A nanobody against a galectin from Caenorhabditis briggsae

The starting design was a nanobody of 116 residues, modelled with all three of its CDR loops against a largely aromatic surface of a Caenorhabditis briggsae galectin. All structures here were computed, and every stated effect on binding came from calculation, not experiment. Residues are numbered sequentially along each chain, not by an antibody scheme.

The target sequence, possibly one domain of the protein: MRFIEKKVWLSVLNHFPNSNDFDRTYNYLVEIENKWSDVFFFDNSLKDIFLTISLRPAEKMIVYNTFISNEDQGFWDTQDIRFVPLKEASKIEMEIKVDESAFEILINQKYIMYFSHRIVPS

The starting nanobody: EVQLQASGGGLVQAGGSLRLSCAASRSDPYPFEMGWYRQAPGKQRELVASIDVTLRTNYPDSVKGRFAISRDNAENTVYLQMNSLKPEDTAVYYCNTEDTGGRQFWGQGTQVTVSS

In silico complex, binder last:
Amino acid sequence: MRFIEKKVWLSVLNHFPNSNDFDRTYNYLVEIENKWSDVFFFDNSLKDIFLTISLRPAEKMIVYNTFISNEDQGFWDTQDIRFVPLKEASKIEMEIKVDESAFEILINQKYIMYFSHRIVPS
Amino acid sequence: EVQLQASGGGLVQAGGSLRLSCAASRSDPYPFEMGWYRQAPGKQRELVASIDVTLRTNYPDSVKGRFAISRDNAENTVYLQMNSLKPEDTAVYYCNTEDTGGRQFWGQGTQVTVSS
């Protein structure tokens, strides 16, 4: 399995997931540089963030959420929290798969999260 | 403790321009949203401009078309270009960040004075 090394909090996918993204696997080696280190999947045209993965080593947790916006304002949806023994100033392996229903996130080949799409085609 | 470093204030004549900048440290929570607020003596602090990681911006009507906010996501730095300045723009300008947990962080402020 090949990893693309990431320094923290870069946009990974700049469009809403569609059939061209399904069955693809995104592999990242993410360096935790900030107190919280965040990864964002967003649509440039709509300013929505379909998935935020917030790595919080001092709190020993990962927080998953969605940011929904319109032209004038936006709001965070409900946080999904998983307790994971992260270390500050470390690198983590992040494998992300996406299909029509969900993101599947695997951290360090051990901690798995299924994050159902909260932003869906109408 | 978050340490926001703002610069670029000063004295300028009406109709002039100033550019403010502000950077967040890598030891801080990643700044999902960055922005500028201002406070004149005897007034409440008010939003001037904001920008998030997706480059979505927000401006009140009082500055629309005159002020432009931008950010460098790689350097966690936000900029405010202020054009066509008016005496009413005189205030202390504060940079601000918000993390994905909704916590807000503030800089020390920089004085902007617009003379008529």
């Amino acid at each position: 399995m090949r990893f693309i090394e990431k320094k923290v909090w870069l946009s990974v996918l700049n469009h809403f997931p569609n059939s061209n993204d399904f069955d693809r696997t995104y592999n990242y080696l993410v360096e935790i540089e900030n107190k919280w280190s965040d990864v964002f999947f967003f649509d440039n045209s709509l300013k929505d963030i379909f998935l935020t993965i917030s790595l919080r080593p001092a709190e020993k947790m990962i927080v998953y959420n969605t940011f929904i916006s319109n032209e004038d304002q936006g709001f965070w949806d409900t946080q999904d929290i998983r307790f994971v023994p992260l270390k500050e100033a470390s690198k983590i392996e992040m494998e992300i798969k996406v299909d029509e229903s969900a993101f599947e996130i695997l951290i360090n080949q051990k901690y798995i999260m299924y994050f159902s799409h909260r932003i869906v085609p109408s | 403790e978050v340490q926001l470093q703002a610069s670029g204030g000063g004295l300028v004549q009406a109709g002039g321009s100033l550019r403010l900048s502000c950077a967040a440290s890598r030891s801080d929570p990643y700044p999902f949203e960055m922005g500028w607020y201002r406070q004149a003596p005897g007034k409440q602090r008010e939003l001037v401009a904001s920008i998030d990681v997706t480059l979505r911006t927000n401006y009140p009507d009082s500055v629309k078309g005159r002020f432009a906010i931008s950010r460098d996501n790689a350097e966690n730095t936000v900029y405010l270009q202020m054009n066509s300045l008016k005496p009413e723009d005189t205030a202390v300008y504060y940079c601000n960040t918000e993390d994905t947990g909704g916590r807000q962080f503030w800089g020390q402020g920089t004085q902007v004075t617009v003379s008529s």

In CDR1, Pro29 lay against the target's Trp36, Tyr30 against its Trp9, Asp38 and Phe40, and Phe32 among its Phe40, Ile49, Phe67 and Trp76. In CDR2, Val53 met the galectin's Phe40, and Thr54 its Phe42, Lys47 and Ile49. From CDR3, Asp99 and Arg103 flanked the target's Trp36, while Thr100 rested on its Phe40 and Trp76 and hydrogen-bonded to its Arg56. This design served as the current lead until a mutant surpassed it.

The first mutant, Tyr30Met/Leu55Val/Arg56Pro, was predicted to impair binding severely. The nanobody's Arg56 had lain along the target's Ser69 and Gln73, bonding to the backbone of the latter, whereas Leu55 had only grazed the target's Lys47. The mutant could not be placed reliably. Losing the Tyr30 ring or constraining CDR2 with proline might have been responsible, but the changes could not be separated.

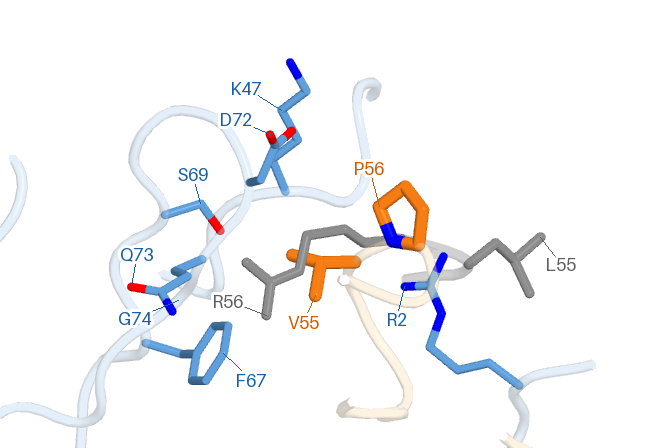
Arg56Pro and Leu55Val near the target's Lys47, Ser69 and Gln73, with old side chains gray, new ones orange and target residues blue. These views use one predicted model apiece and draw its polar contacts as dashes; the text goes by what most predictions agree on, which may be fewer bonds.

Pro29Trp was expected to reduce affinity. Proline had sat against the target's Trp36, and no dependable binding mode emerged with tryptophan in its place. A broad, rigid indole may have been hard to fit beside the target's own.

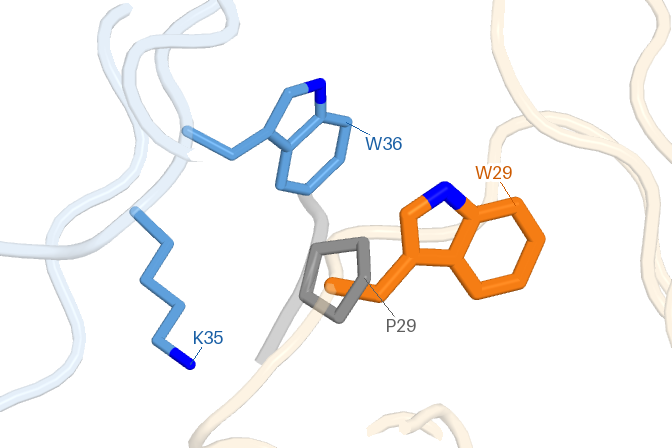
Pro29Trp beside the target's Lys35 and Trp36.

Glu33Ala/Asp52Ile/Arg56Tyr was predicted to improve binding, and it became the current lead. Asp52 had scarcely reached the target's Phe67, but isoleucine packed against it, a more natural partner for a phenyl ring than a carboxylate. Tyr56 gave up the arginine's contacts and leaned on the target's Lys47, whose long aliphatic stem can support an aromatic ring. Position 33 made no lasting contact in either form. The nanobody shifted, bringing Thr100 against the target's Asp38 and losing two backbone hydrogen bonds. No single change could be credited.

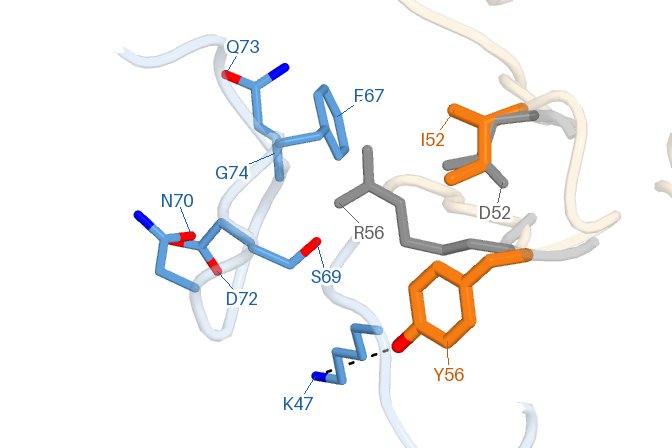
Arg56Tyr and Asp52Ile with the target's Lys47, Phe67, Ser69 and Gln73.

Reduced affinity was expected for Ile52Tyr/Val53Ile/Tyr56Asn. The three positions kept their respective partners on the target, Phe67, Phe40 and Lys47. However, the nanobody moved, parting Pro29 from the target's Trp36 and Thr100 from its Arg56. Extra bulk at 52 and 53, or the lost ring at 56, may have unsettled the fit.

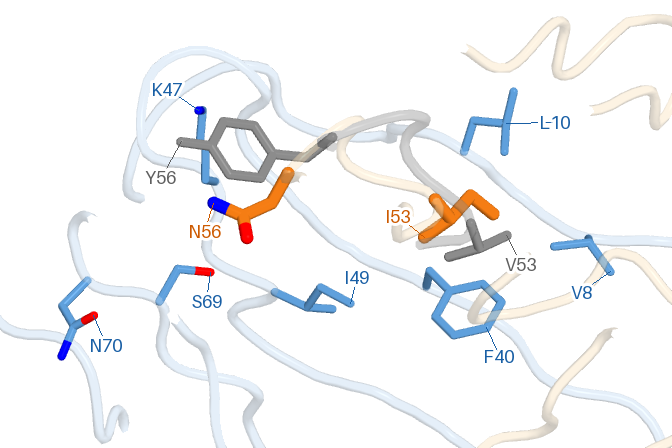
Val53Ile and Tyr56Asn near the target's Phe40, Lys47 and Ile49.

Ile52Val was predicted to leave binding essentially unchanged. Valine still reached the target's Phe67, suggesting that either branched hydrocarbon would serve. The current lead kept isoleucine.

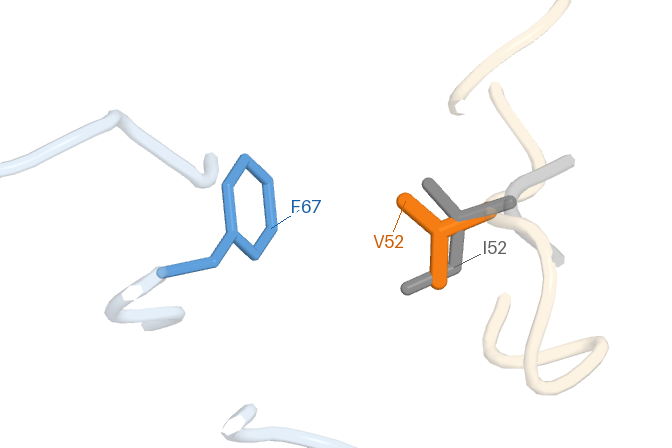
Ile52Val against the target's Phe67.

With Thr54Ser, affinity was expected to fall sharply. Threonine had packed against the target's Phe42 and Ile49, and the serine mutant had no trustworthy placement. Serine keeps the hydroxyl but lacks the methyl group, so that small nonpolar contact, or the backbone preference of a branched residue, probably mattered.

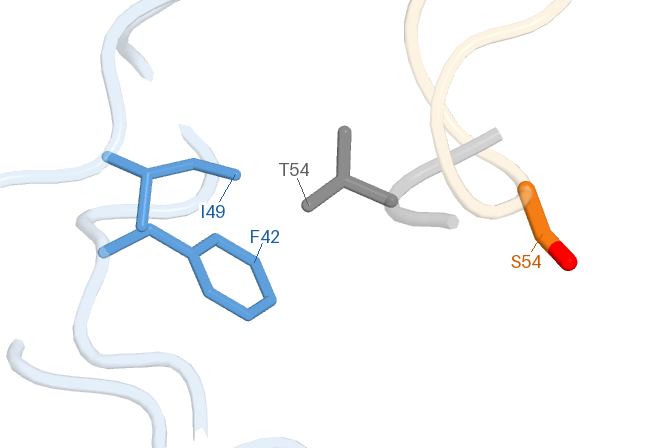
Thr54Ser laid onto the earlier design's pose, with the target's Phe42 and Ile49.

Thr54Ala was predicted to impair binding, though less severely. Alanine lay against the target's Trp9 instead of Phe42 and Ile49. Neither smaller residue thus reproduced the threonine's packing, but the contacts did not explain why serine fared worse.

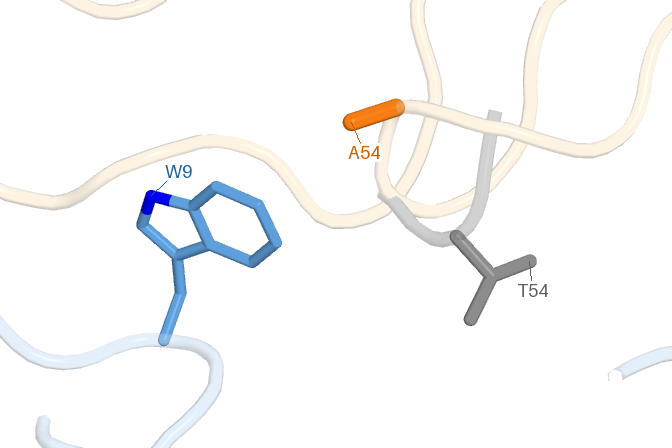
Thr54Ala by the target's Trp9, with the old binder laid onto the new pose.

The mutant Val53Leu/Arg103Ile was expected to reduce affinity. Leucine extended beyond the target's Phe40 to its Trp9 and Phe42, while the nanobody's Leu55 replaced Thr54 against Phe42. Arg103 had by then only brushed the target's Trp36, and isoleucine found no regular partner. The wider reach of Leu53 may have come at the expense of Thr54.

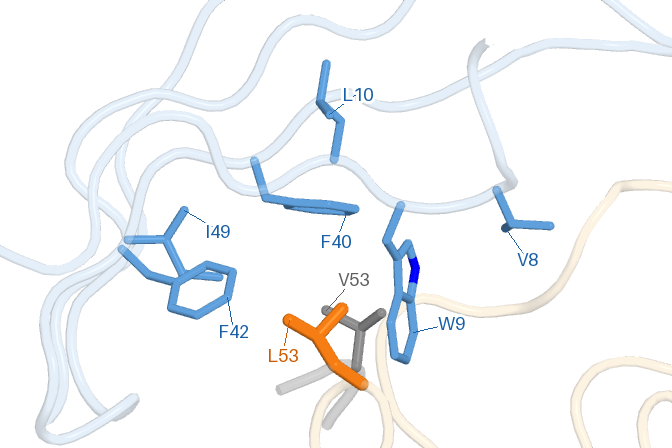
Val53Leu among the target's Trp9, Phe40 and Phe42.

Asn58Lys/Glu98Gln was predicted to improve binding, and both changes were carried forward. Asn58 had hardly touched the target's loop at Asp72 and Gln73. The longer lysine packed on Asp72 and hydrogen-bonded to the backbone of Asn70 and Asp72, in an acidic stretch suited to a positive charge. Gln98 formed a hydrogen bond with the target's Trp76, which glutamate had merely skimmed. The nanobody's framework Tyr37 also gained a bond to the target's Gln73, although Thr100 lost one to its Asp38. Either change, or both, could have brought the gain.

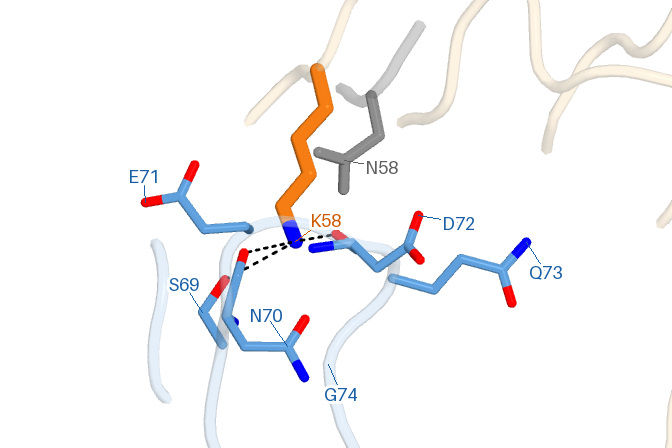
Asn58Lys at the target's loop from Ser69 to Gly74.

No appreciable change in affinity was expected from Asp28Ile/Tyr56Phe, and it was not adopted. Position 28 lost touch with the target's Lys35. Phenylalanine at 56 kept the target's Lys47 and exchanged its Leu46 for Phe42, Asn44 and Ile49. As the nanobody shifted, Tyr30 gained a hydrogen bond to the target's Glu59 and Tyr37 lost its bond to Gln73. Gains and losses apparently balanced.

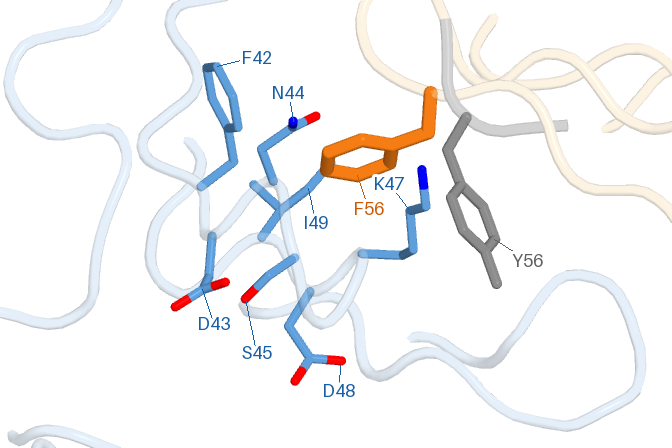
Tyr56Phe with the target's Phe42, Asn44, Lys47 and Ile49.

Val53Leu/Lys58Tyr/Arg103Asn was predicted to impair binding. Tyr58 touched the target's Lys47, Asp72 and Gln73 and bonded to its Ser69, but gave up the lysine's charge and backbone bonds. Position 103 stayed clear of the target. The nanobody moved, and Thr54 lost both its packing on the target's Phe42 and a bond to the backbone of Leu46. Both Leu53 mutants had therefore displaced Thr54, which cast suspicion on the leucine without isolating it.

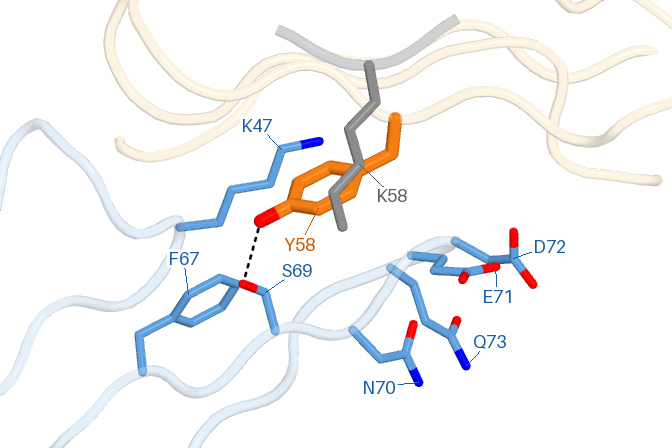
Lys58Tyr near the target's Lys47, Ser69, Asp72 and Gln73.

A large loss of affinity was expected for Ile52Pro. Isoleucine was by now only lightly touching the target's Leu46, Lys47 and Phe67, and proline held none of these contacts. The nanobody shifted and Tyr37 lost its bond to the target's Gln73. Since so little direct contact was at stake, distortion of the CDR2 backbone seemed the likelier cause.

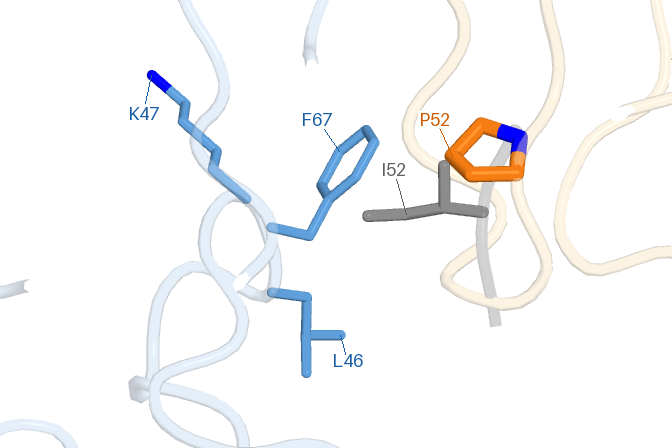
Ile52Pro with the target's Leu46, Lys47 and Phe67.

Thr100Lys was predicted to impair binding greatly. Threonine had nestled among the target's Asp38, Phe40, Thr52 and Trp76, and the mutant could not be positioned with confidence. Although the aspartate might seem to invite a lysine, the site probably lacked room for so long a side chain, and the target's nearby Arg56 could have repelled it.

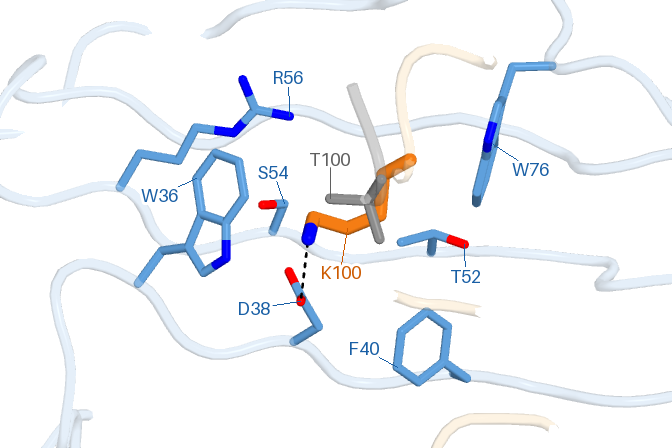
Thr100Lys among the target's Asp38, Phe40, Thr52, Arg56 and Trp76.

Arg103Asn, this time alone, was expected to enhance affinity, and it entered the current lead. Neither residue made a persistent contact, and the only addition was packing of the nanobody's Ile52 on the target's Lys47. The contacts offered little explanation, though removing a positive charge near the target's Lys35 may have helped. The result suggested that the other changes had been at fault in Val53Leu/Lys58Tyr/Arg103Asn.

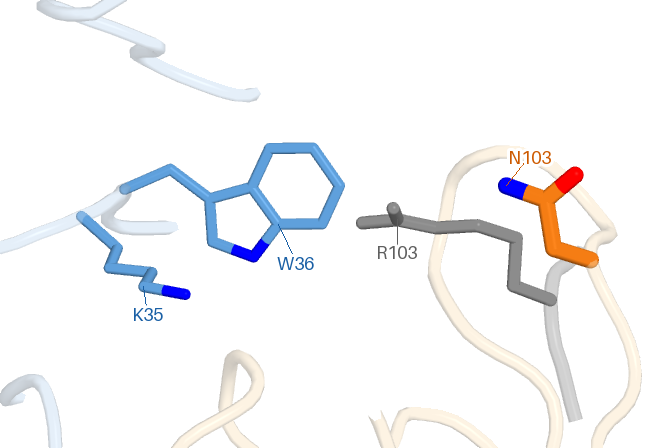
Arg103Asn near the target's Lys35 and Trp36.

For Gly101Asp, binding was predicted to stay about the same. Glycine had barely met the target, whereas aspartate formed a salt bridge with its Arg56, bonded to its Gln79 and packed on its Trp36. Meanwhile the nanobody's Thr100 lost its bond to that arginine, and Asp99 its contact with that tryptophan. The aspartate seemed mostly to take over its neighbours' partners, and glycine was retained.

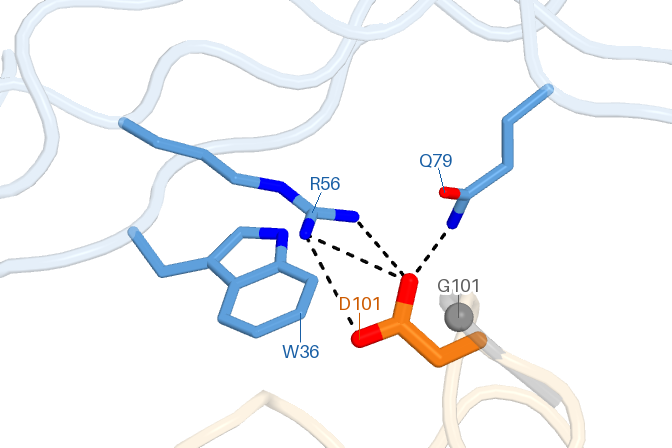
Gly101Asp with the target's Trp36, Arg56 and Gln79.

Phe32Ile was expected to have little effect on affinity. Isoleucine kept the target's Phe40, Phe67 and Trp76 but no longer reached its Ile49. Ala33 and Gln98 gained contacts with the target's Gln73 and Gly74, while Asp99 and Thr100 each lost one. Hydrophobic bulk thus appeared sufficient here without an aromatic ring, but phenylalanine stayed.

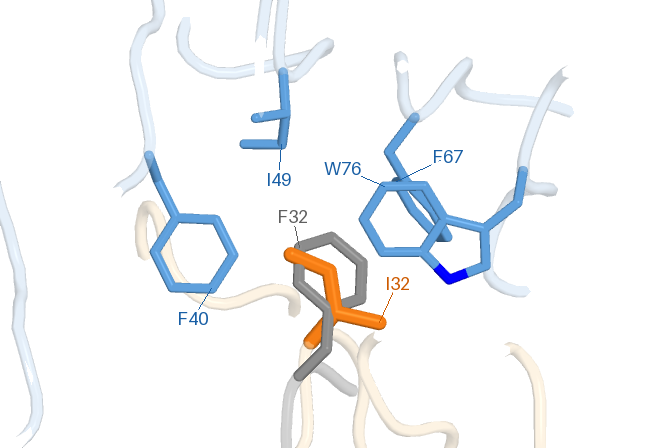
Phe32Ile among the target's Phe40, Ile49, Phe67 and Trp76.

Pro29Arg was predicted to improve binding and was kept. Arginine packed on the target's Trp36 as proline had, and the nanobody's Asp28 gained a backbone-to-backbone hydrogen bond with that tryptophan. Removing proline may have freed the loop to form this bond. Tryptophan had not helped at 29 in the starting design, so the side chain probably mattered too, as arginine is flexible and can lie along an indole face.

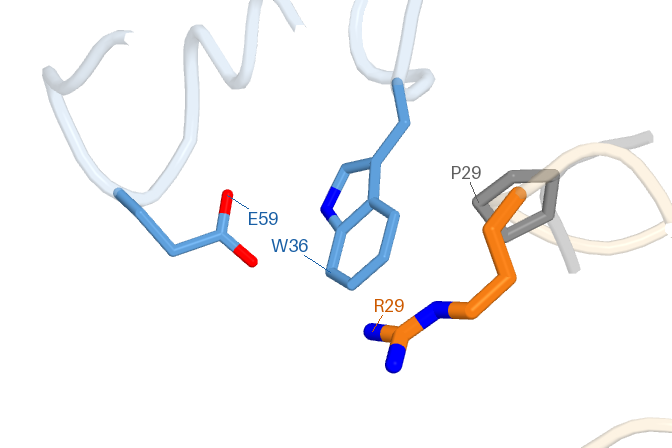
Pro29Arg with the target's Trp36 and Glu59.

This mutant was the best design overall, carrying Pro29Arg/Glu33Ala/Asp52Ile/Arg56Tyr/Asn58Lys/Glu98Gln/Arg103Asn. Its interface was modelled with confidence, and it was predicted to bind far better than the starting design.

The final sequence: EVQLQASGGGLVQAGGSLRLSCAASRSDRYPFAMGWYRQAPGKQRELVASIIVTLYTKYPDSVKGRFAISRDNAENTVYLQMNSLKPEDTAVYYCNTQDTGGNQFWGQGTQVTVSS

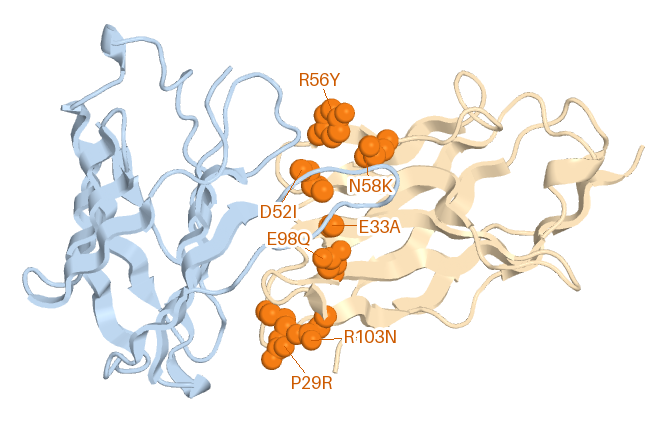
The whole final complex, with the target pale blue, the binder pale orange and side chains that differ from the start as orange spheres.

The predictions favored a nanobody that covered the target's Phe40, Ile49, Phe67 and Trp76 with closely fitting side chains: phenylalanine or isoleucine at 32, isoleucine or valine at 52, and valine at 53. Two threonines appeared especially important, Thr54 against the target's Phe42 and Leu46, and Thr100 hydrogen-bonded to its Asp38, Ser54 and Arg56. Around this core, the preferred design placed an aromatic ring at 56 on the target's Lys47, lysine at 58 by the acidic Asn70 to Asp72 loop, glutamine at 98 on Trp76 and arginine at 29 on Trp36, though the changes at 56, 58 and 98 were never tested singly. Asparagine was preferred to arginine at 103, outside the direct contacts.

The predictions argued against proline at 52, smaller residues at 54, lysine at 100 and tryptophan at 29, and less certainly against proline at 56 or larger residues at 53. New contacts brought no expected benefit when they displaced those of their neighbours.